Designing a Minibinder Against ZapA

The target is the cell division protein ZapA from Ligilactobacillus.

Target sequence: MDEQVRRFKVEIDGQTYTVIGKHSPEHMKAVVDTVEEQLNQIKEMMPSLSREKAAILIALNAVSDQLDKQAQLNELTAGSAKEQE

Starting binder sequence: SNYTLEELKEELIDSLDYARREVDSGDVDALKIRRKARRATKKAKSFAELIQVIRNLLSDLDKAGSDDPVVFGLMNAALRIYNKAIAQ

Here is the predicted structure of the unmutated complex.
């Protein structure tokens, strides 16, 4: 099966977007569901916050979490390399 | 990712203290909200209590409607700590 570029029509906060990439439909569903969950959390706690600011908060938290997980992966990989002789 | 309650409380207190130094002194509501949250953070004895402190902080800042960039930064920090706390 070739890894071809796909076009996804997704809805986030009532707005439709086109996303293009080599991701599976299952992956894209998980991404969209996760964004919707985080947006709903923000809207529950901060209902007056603009969509723009809410999106920035999501992005900041997602990138911070990504960088933290990358650091953890690097530590685990380095630890495994040290144990192998 | 394992965080202790005290590590998260310290991070929140540091963020609240930074906000005190940097927020416009004319933003009386943000300063009062910050002080209330700091006191409540020190008293929190569980992740559940800390989570509630952060929810109250974010709700209060939202209702106050401050345009101060430092307040947005505090919202960001508080949300990050909240997400760490609920993952425990």
């Amino acid at each position: 099966m070739d890894e071809q570029v796909r076009r996804f029509k997704v809805e986030i906060d009532g707005q439709t977007y086109t996303v293009i990439g080599k991701h599976s439909p299952e992956h894209m569903k998980a991404v969209v569901d996760t964004v919707e969950e985080q947006l709903n959390q923000i809207k529950e706690m901060m209902p007056s916050l603009s969509r723009e600011k809410a999106a920035i908060l999501i992005a900041l938290n997602a990138v911070s979490d990504q960088l933290d997980k990358q650091a953890q992966l690097n530590e685990l990989t380095a630890g495994s390399a040290k144990e192998q002789e | 990712s394992n965080y202790t309650l005290e590590e998260l409380k310290e991070e929140l207190i540091d963020s609240l203290d930074y906000a005190r130094r940097e927020v416009d002194s004319g933003d009386v509501d943000a300063l009062k909200i910050r002080r209330k949250a700091r006191r409540a953070t020190k008293k929190a004895k569980s992740f559940a209590e800390l989570i509630q402190v952060i929810r109250n902080l974010l709700s209060d800042l939202d209702k106050a409607g401050s345009d101060d960039p430092v307040v947005f930064g505090l919202m960001n920090a508080a949300l990050r700590i909240y997400n760490k706390a609920i993952a425990q």

All structures and binding effects described here are computed, and none has been measured.

The first step introduces N76A and Y82F into helix 4 of the binder. Together they push predicted binding upward. Asn76 lies against the target's Leu57 and Leu60, whereas Ala76 only grazes these residues and Asn61. Phe82 keeps the tyrosine's contact with target Met45. Removing polar groups from greasy surroundings may lower the cost of shedding water, though neither mutation is tested alone. This variant becomes the working design.

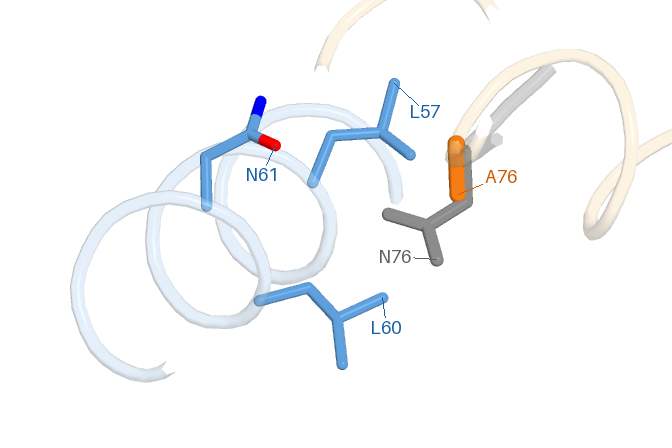
N76A beside target Leu57, Leu60 and Asn61, with the old side chain gray, the new one orange and target residues blue. Throughout, dashed lines are the polar contacts of just the one model drawn; a bond that most other predictions lack is treated as absent in the text.

Step 2 combines D62S, L79Q and F82L. Once they are introduced, the binder is predicted to be much weaker. In the working design, Asp62 of helix 3 hydrogen bonds to the target's Ser48 and to the loop backbone at Ser48 and Leu49, while Leu79 meets target Ile42, Leu57 and Asn61. The mutations remove a charge, make a hydrophobic position polar and take away the ring at 82. The variant cannot be placed reliably on the target, so the responsible change is unknown.

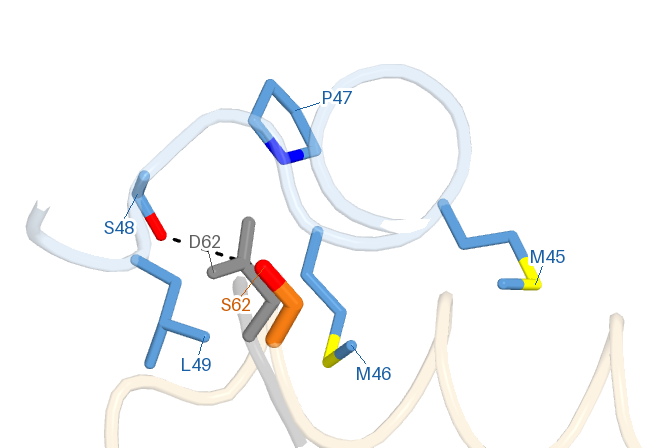
D62S beside the target segment from Met45 to Leu49.

Step 3 tries L58W and F82T. Predicted binding trails that of the working design by a wide margin. The binder's Leu58, in helix 3, normally rests on target Met45 and Met46, with Phe82 also covering Met45. Tryptophan may be too bulky and threonine too small and polar, but no dependable complex emerges to test either idea.

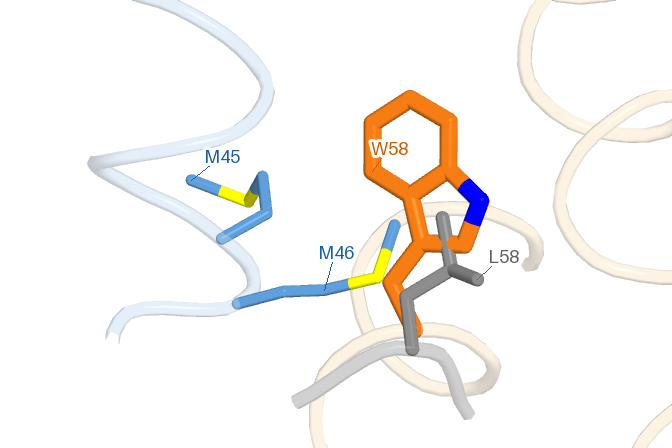
L58W with target Met45 and Met46.

Step 4 pairs R55Q with L58I. With these included, the binder is expected to underperform the working design. Arg55, in helix 3, lies against target Met45, which Gln55 scarcely reaches. Ile58 retains both target methionines, and nearby contacts shift, with binder Asn83 gaining a hydrogen bond to target Gln41. Poorer coverage of Met45 could explain the loss, as could isoleucine's branching close to the helix backbone.

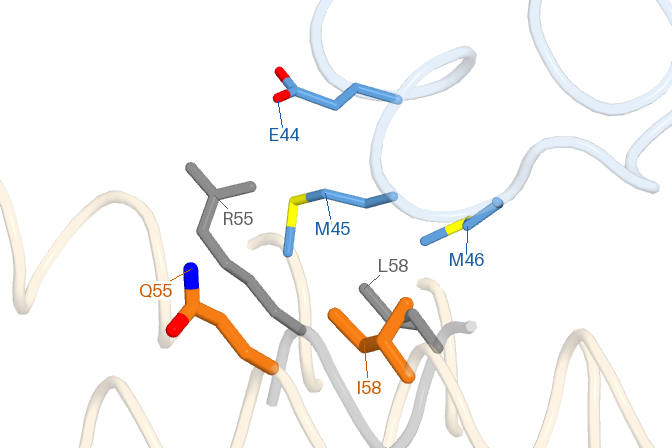
L58I and R55Q near target Glu44, Met45 and Met46.

Step 5 tests R55Q with F72V. The computed consequence for complex formation is a loss. Gln55 holds on to target Met45 this time. The Phe72 ring, in helix 4, spans the target's Lys53, Ile56 and Leu57, but valine reaches only Lys53. Losing that hydrophobic cover is a plausible cause, and a new salt bridge from binder Asp67 to Lys53 apparently cannot compensate.

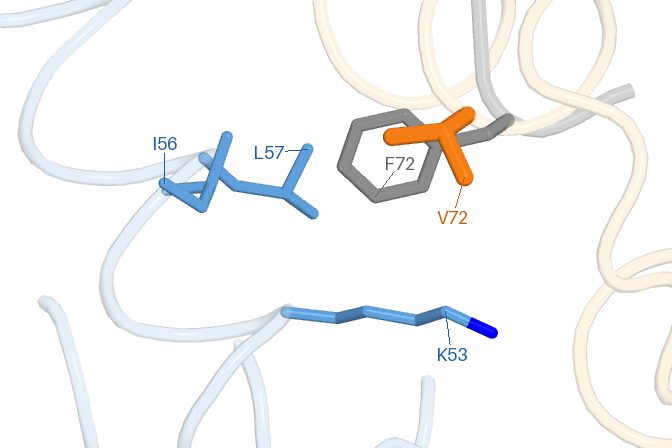
F72V with target Lys53, Ile56 and Leu57.

Step 6 makes R55F and M75I, which leave predicted binding essentially where it was. Phe55 touches target Glu44 as well as Met45. In helix 4, Ile75 keeps the methionine's contact with target Met46 and adds Leu57. Both hydrophobic replacements seem tolerated, but the extra contacts bring no clear benefit, and the working design is unchanged.

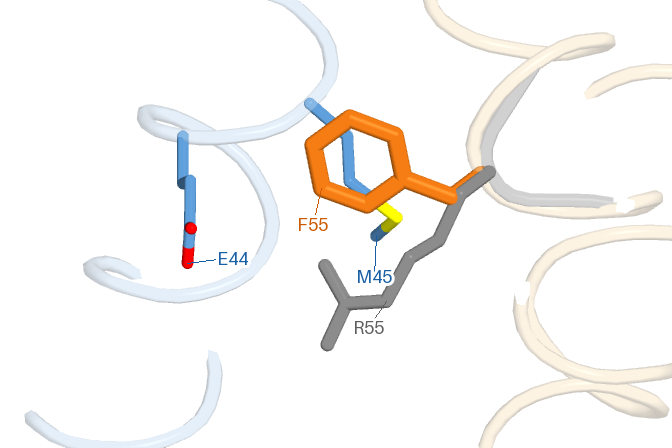
R55F next to target Glu44 and Met45.

Step 7 combines R55M, M75I and N83W. Once these are in place, the binder is predicted to be tighter. Met55 lies on target Met45 as arginine did, and Ile75 again bridges Met46 and Leu57. The largest change is in helix 4, where Asn83 only brushed the target's Gln41 and Asn61. Trp83 lies against target Gln38, Ile42, Ile58 and Asn61 and hydrogen bonds to Gln41. Its broad ring and NH donor suit this partly polar surface, making it the likeliest contributor, although it is not isolated. All three mutations enter the working design.

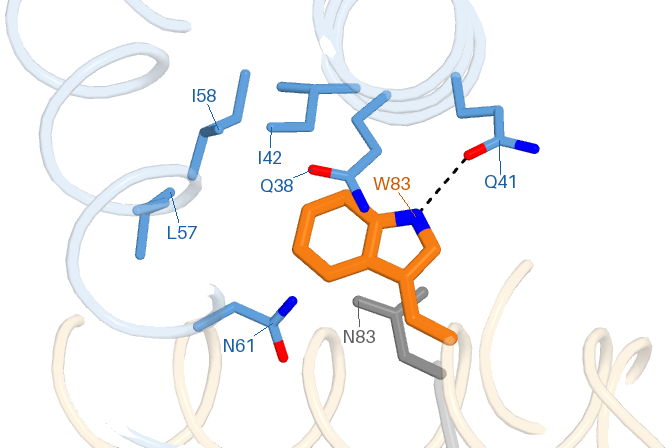
N83W among target Gln38, Gln41, Ile42, Leu57, Ile58 and Asn61.

Step 8 tries I75Y and L79M. Predicted binding resembles that of the working design. Tyr75 adds target Leu49 to the contacts made by isoleucine. Met79 keeps target Ile42 but trades Leu57 for Met45 and Met46, and binder Asp62 loses its hydrogen bond to the Leu49 backbone. Gains and losses may cancel, and neither mutation is kept.

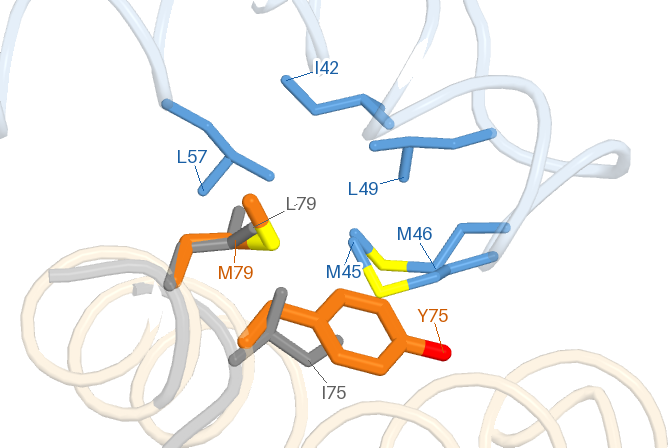
L79M and I75Y with target Ile42, Met45, Met46, Leu49 and Leu57.

Step 9 introduces D62E and L79A. A binder carrying both is expected to fall short of the working design. Glu62 preserves the aspartate's hydrogen bonds to the target loop and also touches Pro47. Ala79, however, loses the leucine's hold on target Ile42 and Leu57. A gap in the hydrophobic center is the simpler explanation, though the longer acid may also carry a cost.

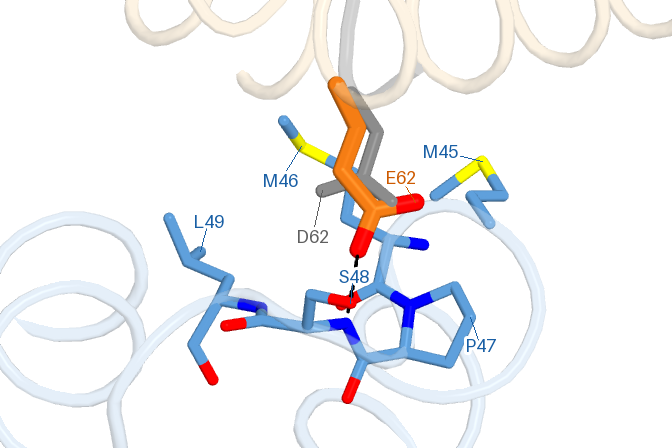
D62E at the target segment from Met45 to Leu49.

Step 10 makes D62N and F82N. The computed effect on complex formation is a large loss. Asparagine resembles the binder's Asp62 in shape but lacks its charge, and it cannot supply the aromatic face that Phe82 now presents to target Gln41 and Met45. Either could matter, since the variant's position on the target is too uncertain to interpret.

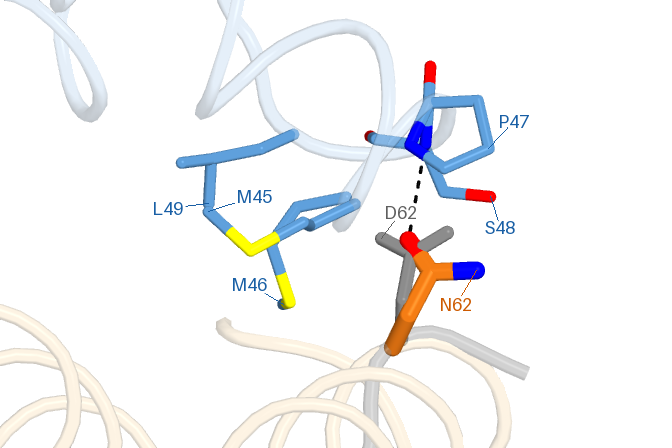
D62N alongside target Met45, Met46, Pro47, Ser48 and Leu49.

Step 11 pairs S1W with D62L, driving predicted binding sharply downward. Ser1, at the binder's tip, only skims target Lys69 and Gln72, and Trp1 makes no lasting contact. Leu62 sits against the target loop from Met46 to Leu49 but forms none of the aspartate's hydrogen bonds. Because position 1 is peripheral, this suggests that the loop needs a hydrogen bond acceptor and that covering it is not enough.

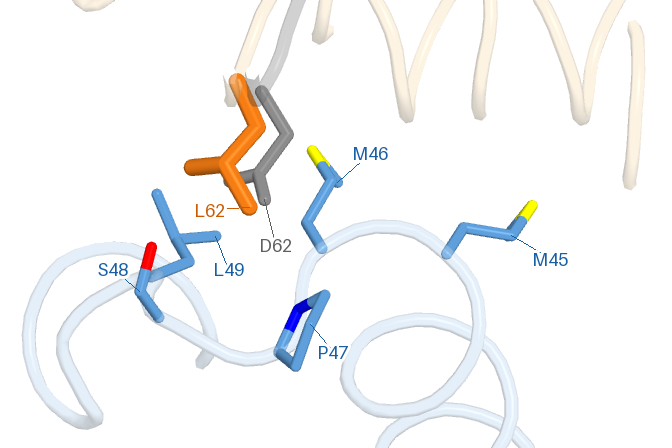
D62L beside target residues Met45 through Leu49.

Step 12 introduces S59G in helix 3 and V70A in helix 4. With these, the binder becomes tighter in the prediction. Gly59, like serine, hardly touches target Met45, and neither residue at 70 makes steady contact, so direct contacts do not explain the gain. The smaller residues may let the helices settle differently. Elsewhere, binder Trp83 loses target Ile58, while binder Arg80 gains a salt bridge to target Asp65, although that bridge also appeared in step 9 without an overall gain. Both mutations join the working design.

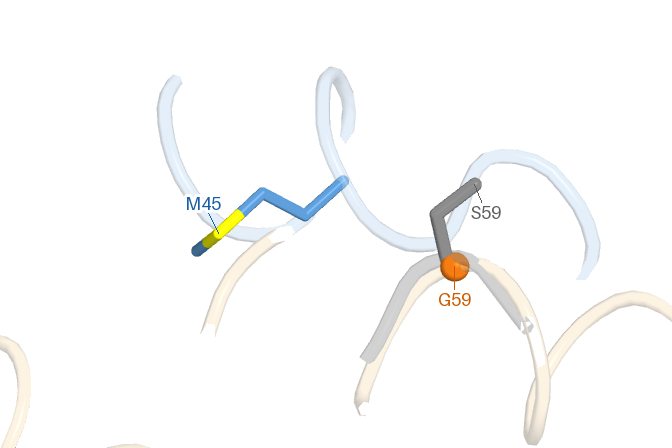
S59G near target Met45.

Step 13 tries D62R and I75Q. Predicted binding falls far behind that of the working design. Arg62 touches target Met46 and Pro47 but loses the loop hydrogen bonds, as expected when a donor replaces an acceptor facing backbone NH groups. Gln75 keeps target Met46 and gives up Leu57. Binder Arg80 also loses contacts with target Asn61, Ser64 and Asp65, suggesting that the disturbance spreads along the interface.

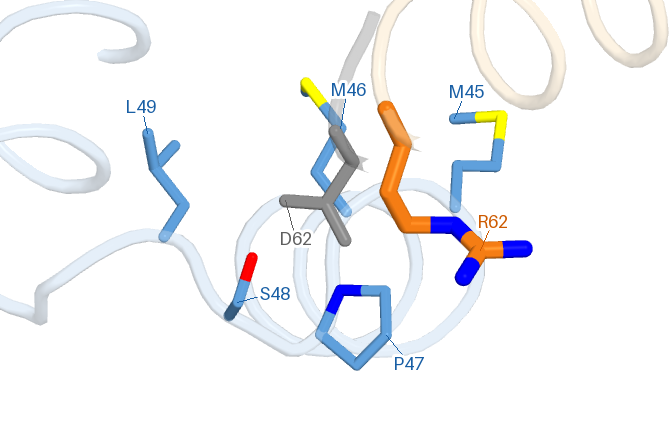
D62R with the target segment from Met45 to Leu49.

Step 14 combines L58Q, R80H and F82V. With all three present, the binder is expected to underperform the working design badly. Arg80 normally hydrogen bonds to the target's Asn61 and Ser64 and forms salt bridges with Asp65 and Asp68, a network that the shorter, mostly neutral histidine is unlikely to reproduce. Gln58 and Val82 would also reduce the hydrophobic cover of target Met45. No reliable arrangement is found, so these remain inferences.

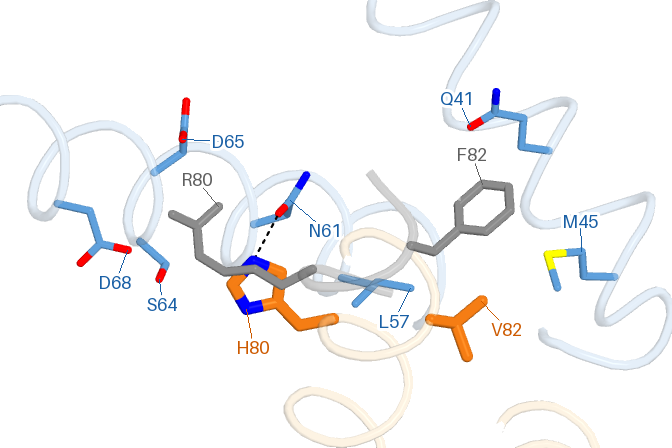
R80H and F82V with target Gln41, Met45, Leu57, Asn61, Ser64, Asp65 and Asp68.

Step 15 makes L58Y, D62N and F72Y. The predicted consequence for complex formation is a severe loss. The tyrosines bring hydroxyl groups to positions that faced target Met45 and Met46, and Lys53, Ile56 and Leu57, while Asn62 removes the charge beside the target loop. The modelled complex is again too uncertain to separate their effects.

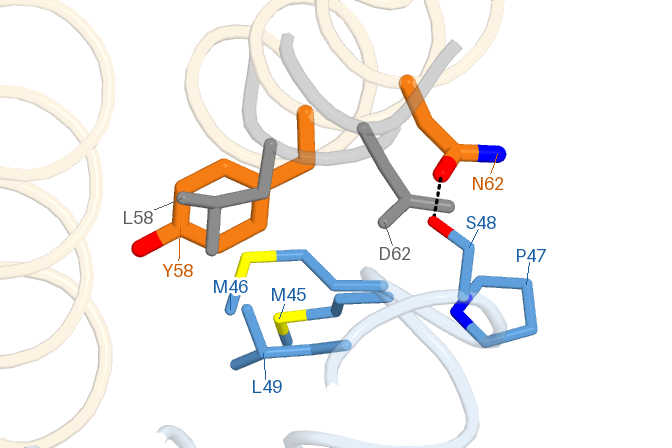
D62N and L58Y near target residues Met45 through Leu49.

Step 16 introduces N2I, G59N and A64L, which move predicted binding in neither direction. Binder positions 2 and 64 have no steady target contact before or after. Asn59 adds a hydrogen bond to the backbone of target Met45, which glycine only grazed, but such a bond may merely replace one to water. The working design stays as it is.

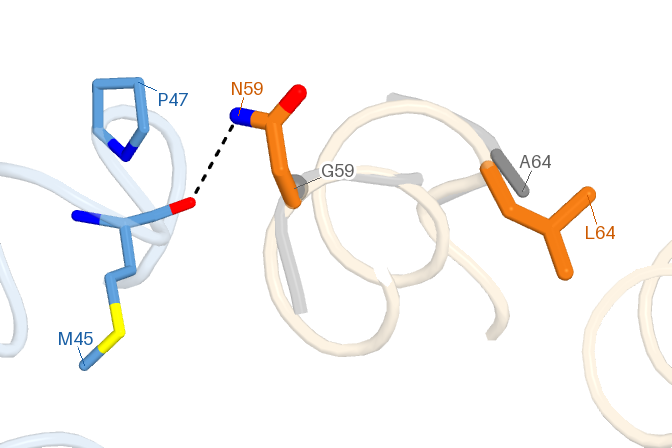
G59N and A64L, with target Met45 and Pro47.

Step 17 pairs L58A with F72A. Once both are introduced, the binder is predicted to be weaker. Ala58 still touches target Met45 and Met46, though with less surface to offer than leucine. Ala72 loses the ring's contacts with target Lys53, Ile56 and Leu57 altogether. Like step 5, this is consistent with a need for a large side chain at 72.

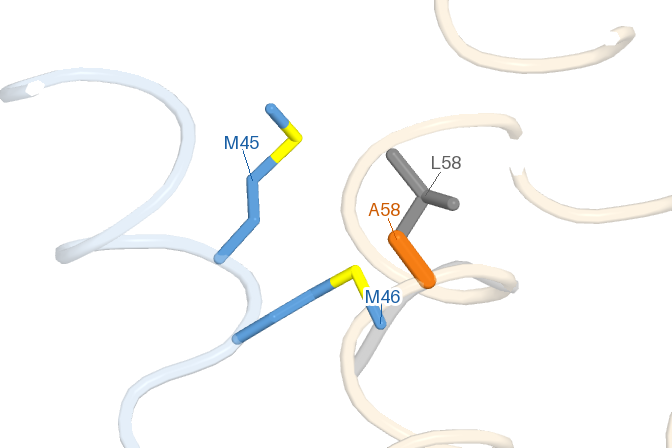
L58A with target Met45 and Met46.

The best design is therefore the one from step 12, which is predicted to bind far better than the starting sequence and has a confidently modelled interface. It carries R55M, S59G, V70A, M75I, N76A, Y82F and N83W.

Final binder sequence: SNYTLEELKEELIDSLDYARREVDSGDVDALKIRRKARRATKKAKSFAELIQVIMNLLGDLDKAGSDDPAVFGLIAAALRIFWKAIAQ

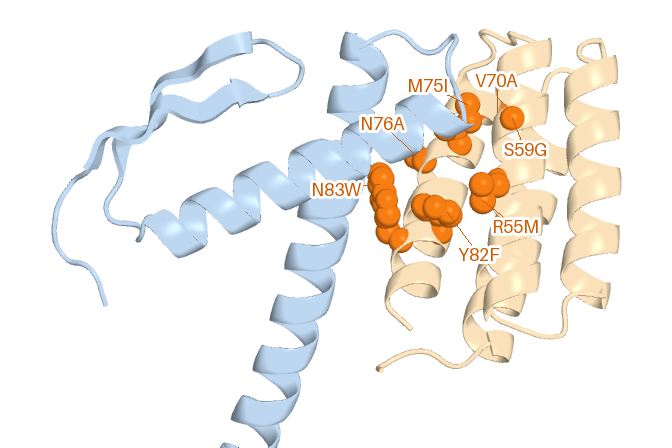
The whole final complex, with the target pale blue, the binder pale orange and side chains that differ from the start as orange spheres.

For this target, the predictions favor a hydrophobic center with polar anchors on either side. Binder Leu58, Ile75 and Leu79 cover the target's Ile42, Met45, Met46 and Leu57, Phe72 extends the patch to Ile56, and Phe82 and Trp83 lay aromatic rings over the region around Gln41. At one side, an acid at binder position 62, preferably aspartate, accepts hydrogen bonds from the target loop at Ser48 and Leu49. At the other, binder Arg80 meets target Asp65 and Asp68. The favored design also has small residues at 70 and 76, while positions 55, 59 and 75 accommodate some variety.

The predictions argue against removing the acid at 62, shrinking 72 or 79, replacing Leu58, or giving up the ring at 82. Since every variant carries several mutations, these preferences rest on recurring patterns, and the most consistent are to keep the carboxylate at 62 and an aromatic side chain at 82.